Fitting a minibinder to the strands of a DUF4402 protein

The surface covered by this binder was a stretch of exposed strand edges and loops on a DUF4402 domain-containing protein from an unclassified Porphyrobacter. The 63-residue minibinder laid its long first strand along them, making backbone hydrogen bonds on both sides, with a helix resting nearby. All structures were computed and all effects on binding were estimated from them, with nothing measured.

The target sequence: MPFAVWTNAPCTLRNGAAGMWPSGAAFVLLGAAAALPCMAQESETDASASLIQPLVINGAQPLEFGTLAIPPQGECVYELDVAGRTNAPGGICQFIGGDRFAARFTLSCAASALVQYQMIHTNTAPAGAEFSAPSGVMEVDGAGPGPAFQTLPCDTDGISEVAGAGRLIVRAGTVHGFTGAVGTIRLEVAYD

The starting binder: MRRRRRWIRAYEYKVFALIIDRGPSDDELRRLRRRYRRARRRGGSVYERDEDGRLRPLRRFRA

Folding the sequences together gives this model.
Amino acid sequence: MPFAVWTNAPCTLRNGAAGMWPSGAAFVLLGAAAALPCMAQESETDASASLIQPLVINGAQPLEFGTLAIPPQGECVYELDVAGRTNAPGGICQFIGGDRFAARFTLSCAASALVQYQMIHTNTAPAGAEFSAPSGVMEVDGAGPGPAFQTLPCDTDGISEVAGAGRLIVRAGTVHGFTGAVGTIRLEVAYD
Amino acid sequence: MRRRRRWIRAYEYKVFALIIDRGPSDDELRRLRRRYRRARRRGGSVYERDEDGRLRPLRRFRA
């Protein structure tokens, strides 16, 4: 009987003094079997299971290529890895100067909870140049460079670190003296 | 596809470069590097993605 469940709940006894009506209280207490919705309380628990620490991303470092040469013909492929290191292209393809940095983010998260990471590169480079994601584009917590989508546990301290790599093709005919944004890197995170 | 997630937190950085021909004059290179430093001061933006995949900006985290 669903009404028996009404009677049994520990919460039902919260009306404890109500049993002090010896004459009419019996019917009221049976009617107050509505205070026995312990099965409803179980239904309430089905709905209430979502107390998870909010994900918070902070930026630490934008990706910067520094100063790059335009080749007289053909193209140069400039890459920065997740540690901000470059393969020197050599010859006509040179990092001329300026500071170079990989992208870096920090994430506050529930310790050890699985987090989905997605890193998205969008090109905004001028005509003749093209920004994109290289191989080994994302590294989480020093686990080695990997793909743009990874599912990994949040660090045991509740703070994970994410590094992002970048690739920029510069072709002959790219406008001289371009300075500014060649693209964006977006880190998206969600609990798994 | 994981469309059941309702709250995706995002952070977006601009990526910067100065792109030049070989052999600019010293004066031109100084001018270009000043412009680069100004462009670089811009920070990232925070977004959230709704269930339909649309991005909505929350606020910038970096000046």

Every substitution was made in the binder, on the template, meaning the best design up to that point, and was compared with it.

The first step, Phe61Ala with Arg62Tyr, left predicted binding about the same. Neither position, near the binder's C-terminus, touched the target consistently before or after, and the template was unchanged.

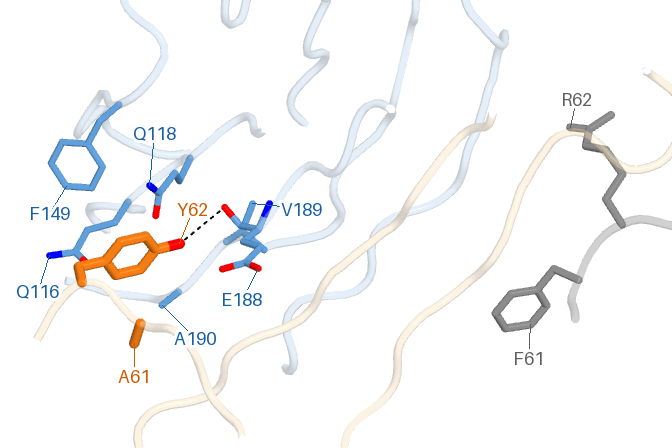
Phe61Ala and Arg62Tyr near target Glu188, Val189 and Ala190, with old side chains gray, new ones orange and target residues blue. In every panel, a dashed line is a polar contact in that particular model; the text counts only contacts that most of the models share.

With Val15Ile, predicted binding was stronger. This first-strand residue sat among target Leu63, Phe65, Phe131, Val182 and Ile185, and isoleucine kept all of valine's contacts. Its extra carbon probably filled the hydrophobic pocket better, although neighboring binder residues 16 and 17 lost backbone hydrogen bonds. Ile15 joined the template.

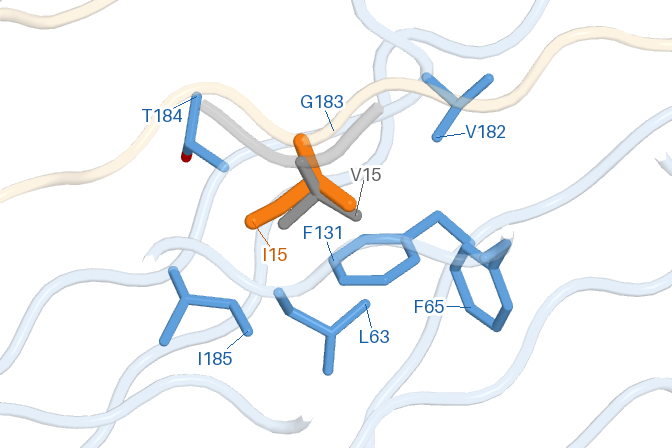
Val15Ile among target Leu63, Phe65, Phe131 and Ile185.

Tyr13Arg, Leu18Ile and Asp21Ser together were predicted to bind more weakly and were dropped. The tyrosine had lain against the target's Gly59, Gln61, Pro62, Ala103 and Phe105 and hydrogen-bonded to nearby backbone. Arginine kept only Pro62 and the strand pairing with Ile185. Binder Ile18 retained its backbone bonds and Ser21 gained contacts, so the lost ring was the likeliest cause.

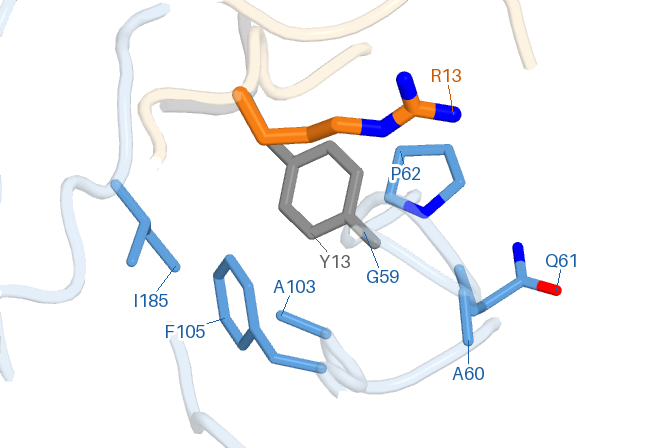
Tyr13Arg beside target Pro62, Ala103 and Phe105.

Tyr11Phe and Phe16Tyr made predicted binding stronger, and both entered the template. Position 11 still met target Ile57, Asn58, Gly59 and Phe105, and position 16 still met Gly180 and Ala181. Shedding a hydroxyl may have suited the largely nonpolar site at 11, but the unchanged contacts did not explain the gain.

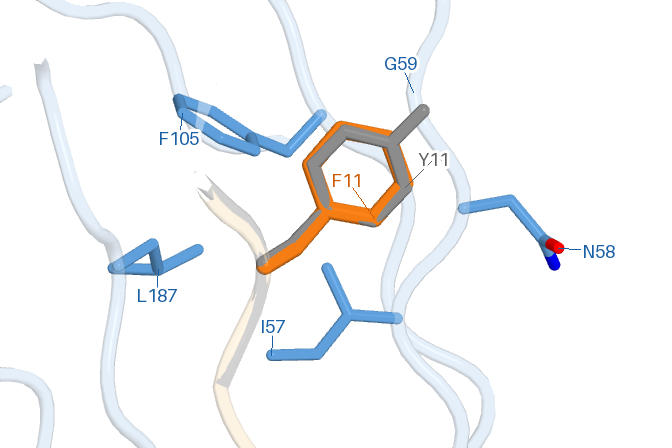
Tyr11Phe beside target Ile57, Asn58 and Phe105.

After Glu12Gln and Leu32Lys, predicted binding was much weaker, and the binder could not be placed reliably. Glu12 had formed a salt bridge with target Arg186, which neutral glutamine cannot do. Leu32, in the helix, had only grazed the target loop around Gly177, so a charge there may instead have disturbed the binder's fold. Neither was kept.

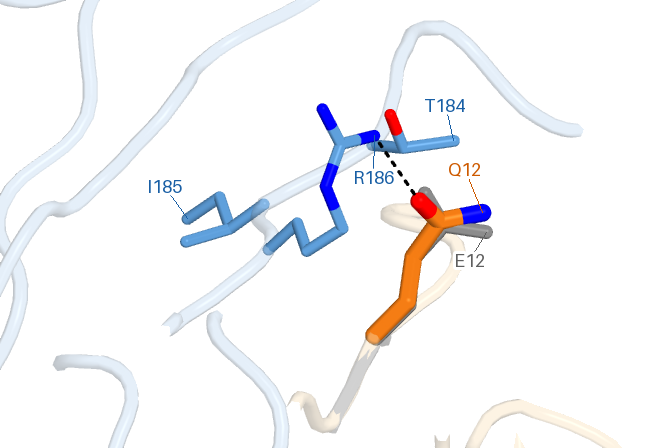
Glu12Gln near target Thr184 and Arg186.

The next step, Ala10Asp with Tyr16Ser, was also predicted to bind far more weakly and was discarded. Aspartate kept alanine's contacts with target Arg186 and Glu188, but put a negative charge close to that glutamate. Serine made only glancing contact where the tyrosine had covered Gly180 and Ala181. Repulsion and lost surface could both have contributed.

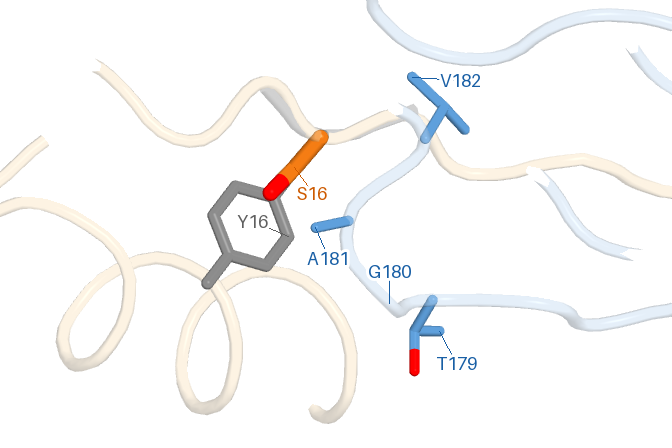
Tyr16Ser near target Gly180 and Ala181.

Ile15Trp and Arg42His weakened predicted binding sharply, leaving no trustworthy model of the complex, and the template stood. Arg42, in a binder loop, had merely brushed target Pro62, whereas Ile15 had been surrounded by target residues. A pocket that welcomed one extra carbon probably had no room for a double ring.

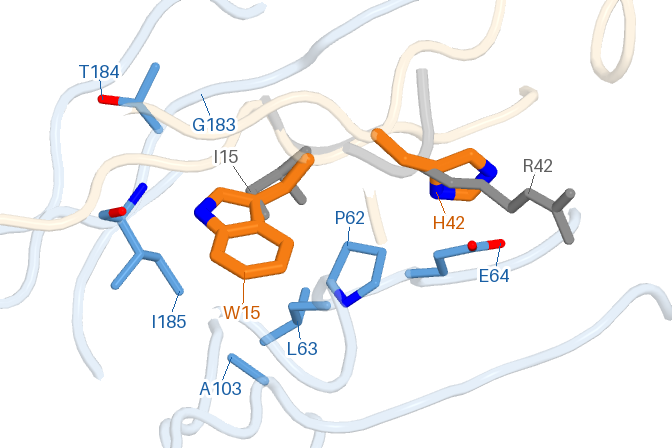
Ile15Trp and Arg42His near target Pro62, Leu63 and Ile185.

Predicted binding was weaker with Tyr16Phe and Ile20Val, so neither was retained. Phenylalanine touched the same target residues as tyrosine. Valine, at the end of the first strand, kept its backbone bonds to target Leu68 and Ile70 but no longer reached Thr67 or Ile96. Either the missing hydroxyl or the shorter side chain might have mattered.

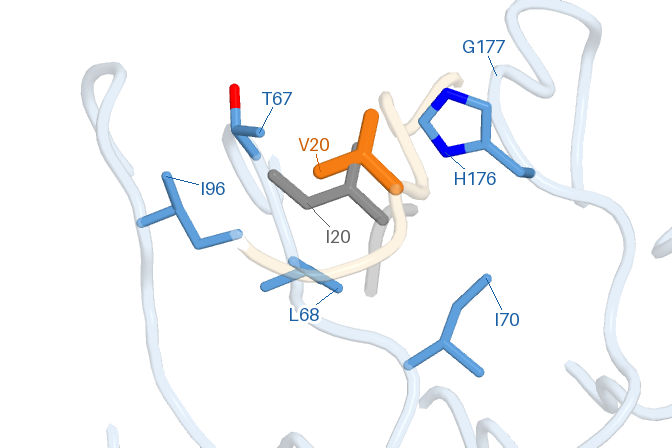
Ile20Val near target Thr67, Ile96 and His176.

Arg9Leu with Ile19Gly gave much weaker predicted binding and no dependable placement, and was set aside. Arg9 had rested against target Leu55, a reasonable neighbor for leucine. Ile19 had met target Ile70 and Val170 while pairing with the backbone of Gly177 and Phe178. Glycine removed that hydrophobic side chain and probably loosened the strand, making it the stronger suspect.

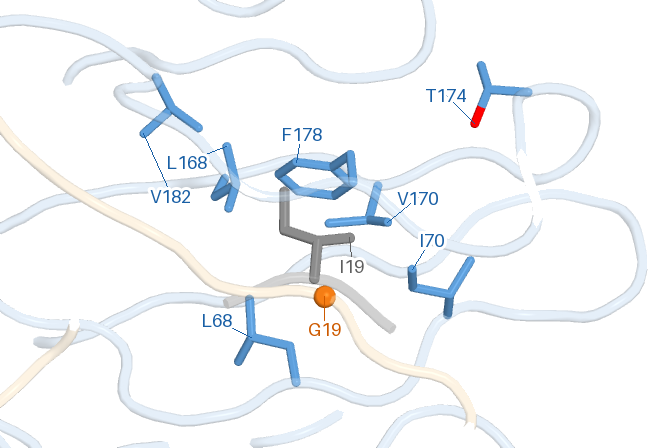
Ile19Gly near target Ile70, Val170 and Phe178.

Arg40Ile, tried alone, was predicted to bind more weakly. The arginine had reached from a binder loop to form a salt bridge with target Glu64. Isoleucine still touched the glutamate but offered no opposite charge, which plausibly accounted for the decline. Arg40 stayed.

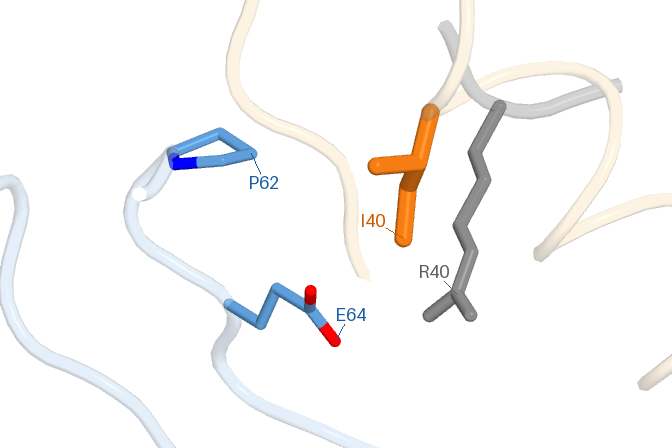
Arg40Ile beside target Pro62 and Glu64.

With Glu12Leu and Tyr13Phe, predicted binding was far weaker and the binder's position became uncertain. Leucine could not replace the salt bridge to target Arg186, and phenylalanine lacked the hydroxyl that had probably bonded to target backbone. Both polar groups may have mattered, though neither was removed alone. The template kept them.

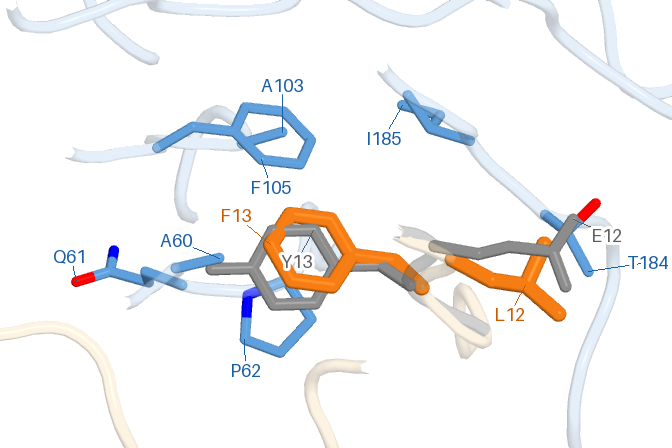
Glu12Leu and Tyr13Phe near target Ala60, Gln61, Phe105 and Thr184.

Glu28Met and Leu32Phe, both in the helix, were predicted to bind much more weakly and went no further. Methionine lost glutamate's hydrogen bond to target His176, while phenylalanine pressed more closely against His176 and Gly177 than leucine had. Added nonpolar contact apparently did not compensate, and the larger ring may have crowded the helix.

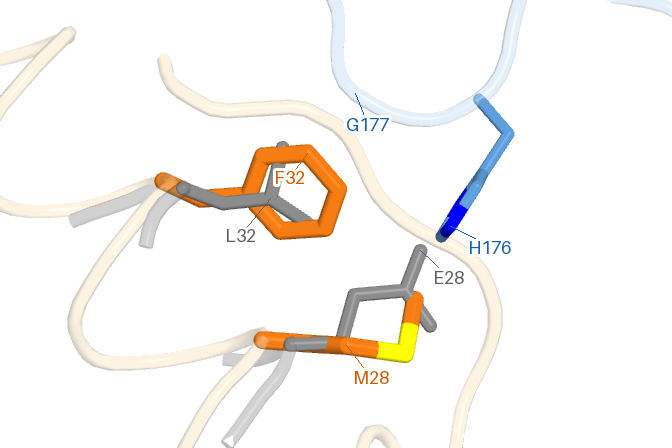
Glu28Met and Leu32Phe beside target His176 and Gly177.

The step combining Arg9Ile, Ile20Val and Ala63Leu strengthened predicted binding, and all three were carried forward. Ile9 kept its backbone bond to target Val189 and touched Ile57 as well as Leu55, a good match for a branched hydrophobic side chain. The binder's terminal Leu63 reached target Ala60 and Pro62, where alanine had made no lasting contact. Val20 again lost target Ile96, though it kept Thr67, so the gain more likely came from the other two.

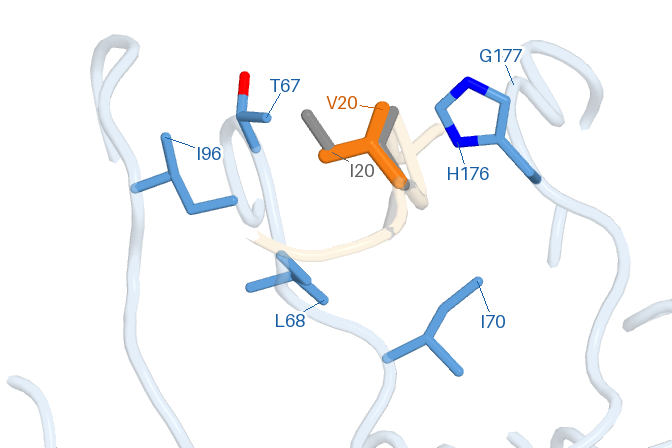
Ile20Val near target Thr67, Ile70, Ile96 and His176.

Trp7Thr with Leu55Glu was predicted to bind more tightly and became the template. Position 7 only skimmed target Val189 and Ala190 with either side chain. On the binder's third strand, Leu55 had leaned against target Arg186, and glutamate turned that contact into a salt bridge. This may have outweighed new like-charge approaches between binder Glu55 and target Glu188, and between binder Arg49 and target Arg186.

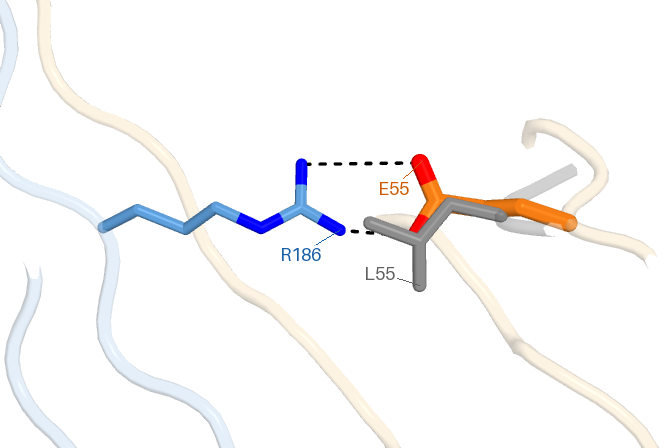
Leu55Glu beside target Arg186.

Asp50Trp made predicted binding far weaker and was rejected. Neither residue at this second-strand position had a steady contact with the target, and the small shifts elsewhere did not explain the drop. An effect on the binder's own fold was one possibility.

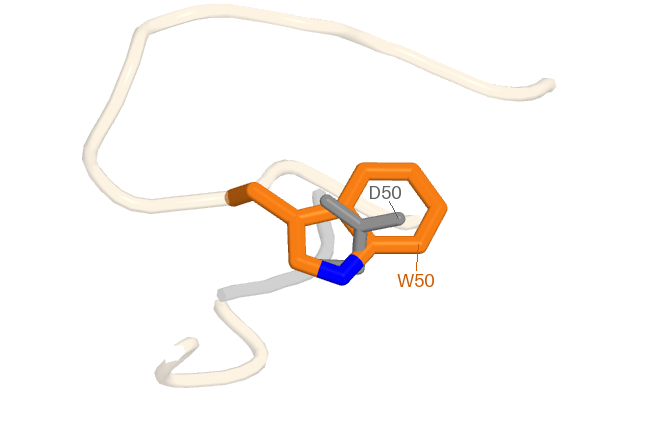
Asp50Trp, with no target residue close enough to be drawn.

Predicted binding hardly moved with Met1Leu and Lys14Thr, and the template remained as it was. Leucine found a new contact with target Gln116, while threonine, like lysine, only brushed Gly183 and Thr184. Both positions seemed marginal to the interface.

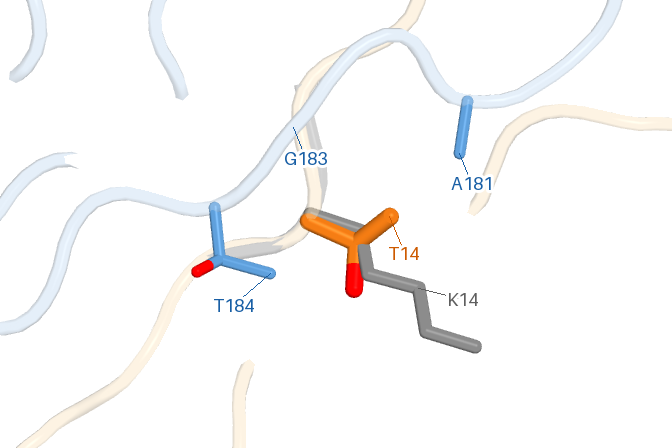
Lys14Thr near target Ala181, Gly183 and Thr184.

Ala17Ile with Ile19Ala was predicted to bind more weakly and was not adopted. Ile17 exchanged alanine's contact with target Phe65 for Leu168, Phe178 and Val182. Ala19 kept its backbone bonds and Ile70, but lost side-chain contact with Phe178. Moving bulk along the strand apparently did not replace Ile19, consistent with the earlier glycine result.

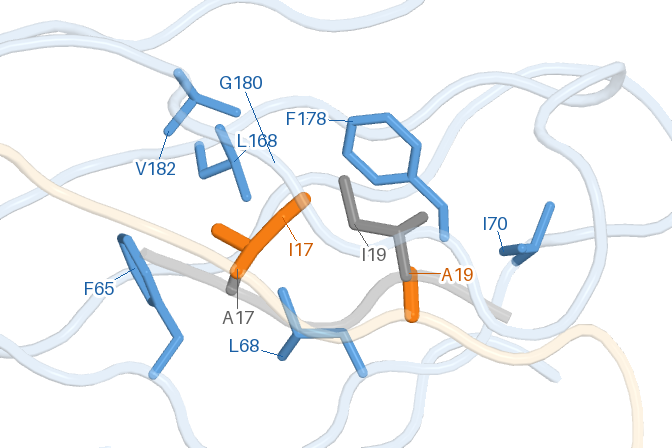
Ala17Ile and Ile19Ala among target Phe65, Ile70, Leu168 and Phe178.

Arg3Ile and Arg40Asp gave weaker predicted binding and were left out. Position 3 stayed clear of the target either way. Asp40 lost the salt bridge to target Glu64, whose charge it shared, and although binder Arg41 took over that pairing, the result again suggested a preference for arginine at 40.

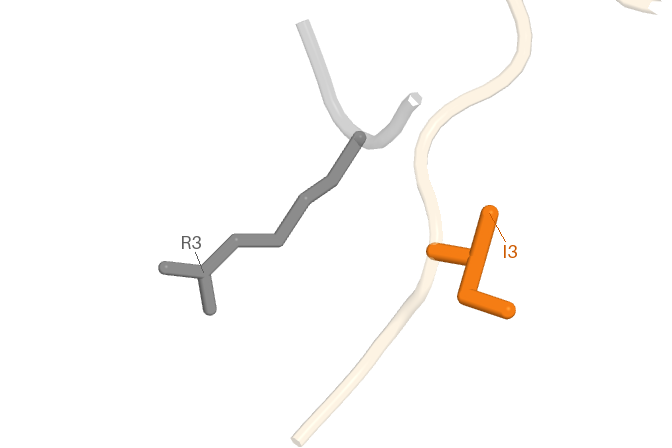
Arg3Ile, with no target residue close enough to be drawn.

The best design overall carried Trp7Thr, Arg9Ile, Tyr11Phe, Val15Ile, Phe16Tyr, Ile20Val, Leu55Glu and Ala63Leu. It was predicted to bind much more tightly than the starting binder, with a confidently modelled interface.

Its sequence: MRRRRRTIIAFEYKIYALIVDRGPSDDELRRLRRRYRRARRRGGSVYERDEDGRERPLRRFRL

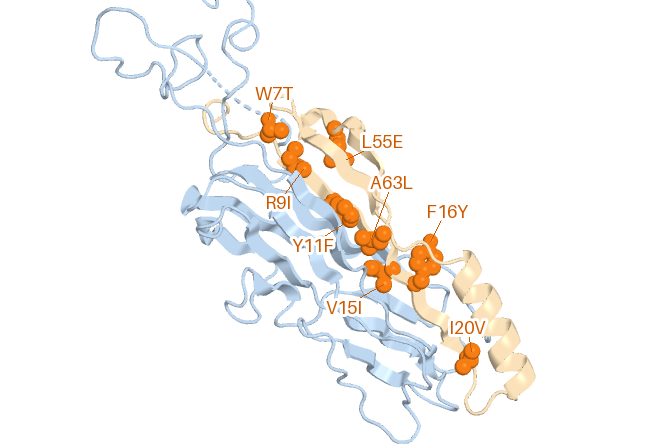
The final complex, with the target pale blue, the binder pale orange and side chains that differ from the start as orange spheres.

For this target, the predictions favored a long, backbone-paired strand spanning binder positions 9 to 20, with hydrophobic side chains sized to their sites. The clearest preference was isoleucine at 15, in the pocket lined by target Phe65 and Phe131. Combined substitutions also supported isoleucine at 9 and 19, phenylalanine at 11, and tyrosine at 13 and 16. Around that strand, the models favored complementary polar partners: binder Arg40 for target Glu64, binder Glu12 and Glu55 near target Arg186, and binder Glu28 for target His176. They argued against oversizing position 15, shrinking 16 or 19, placing an acid at 10 or 40, and putting tryptophan at 50, even though that position lay away from the target.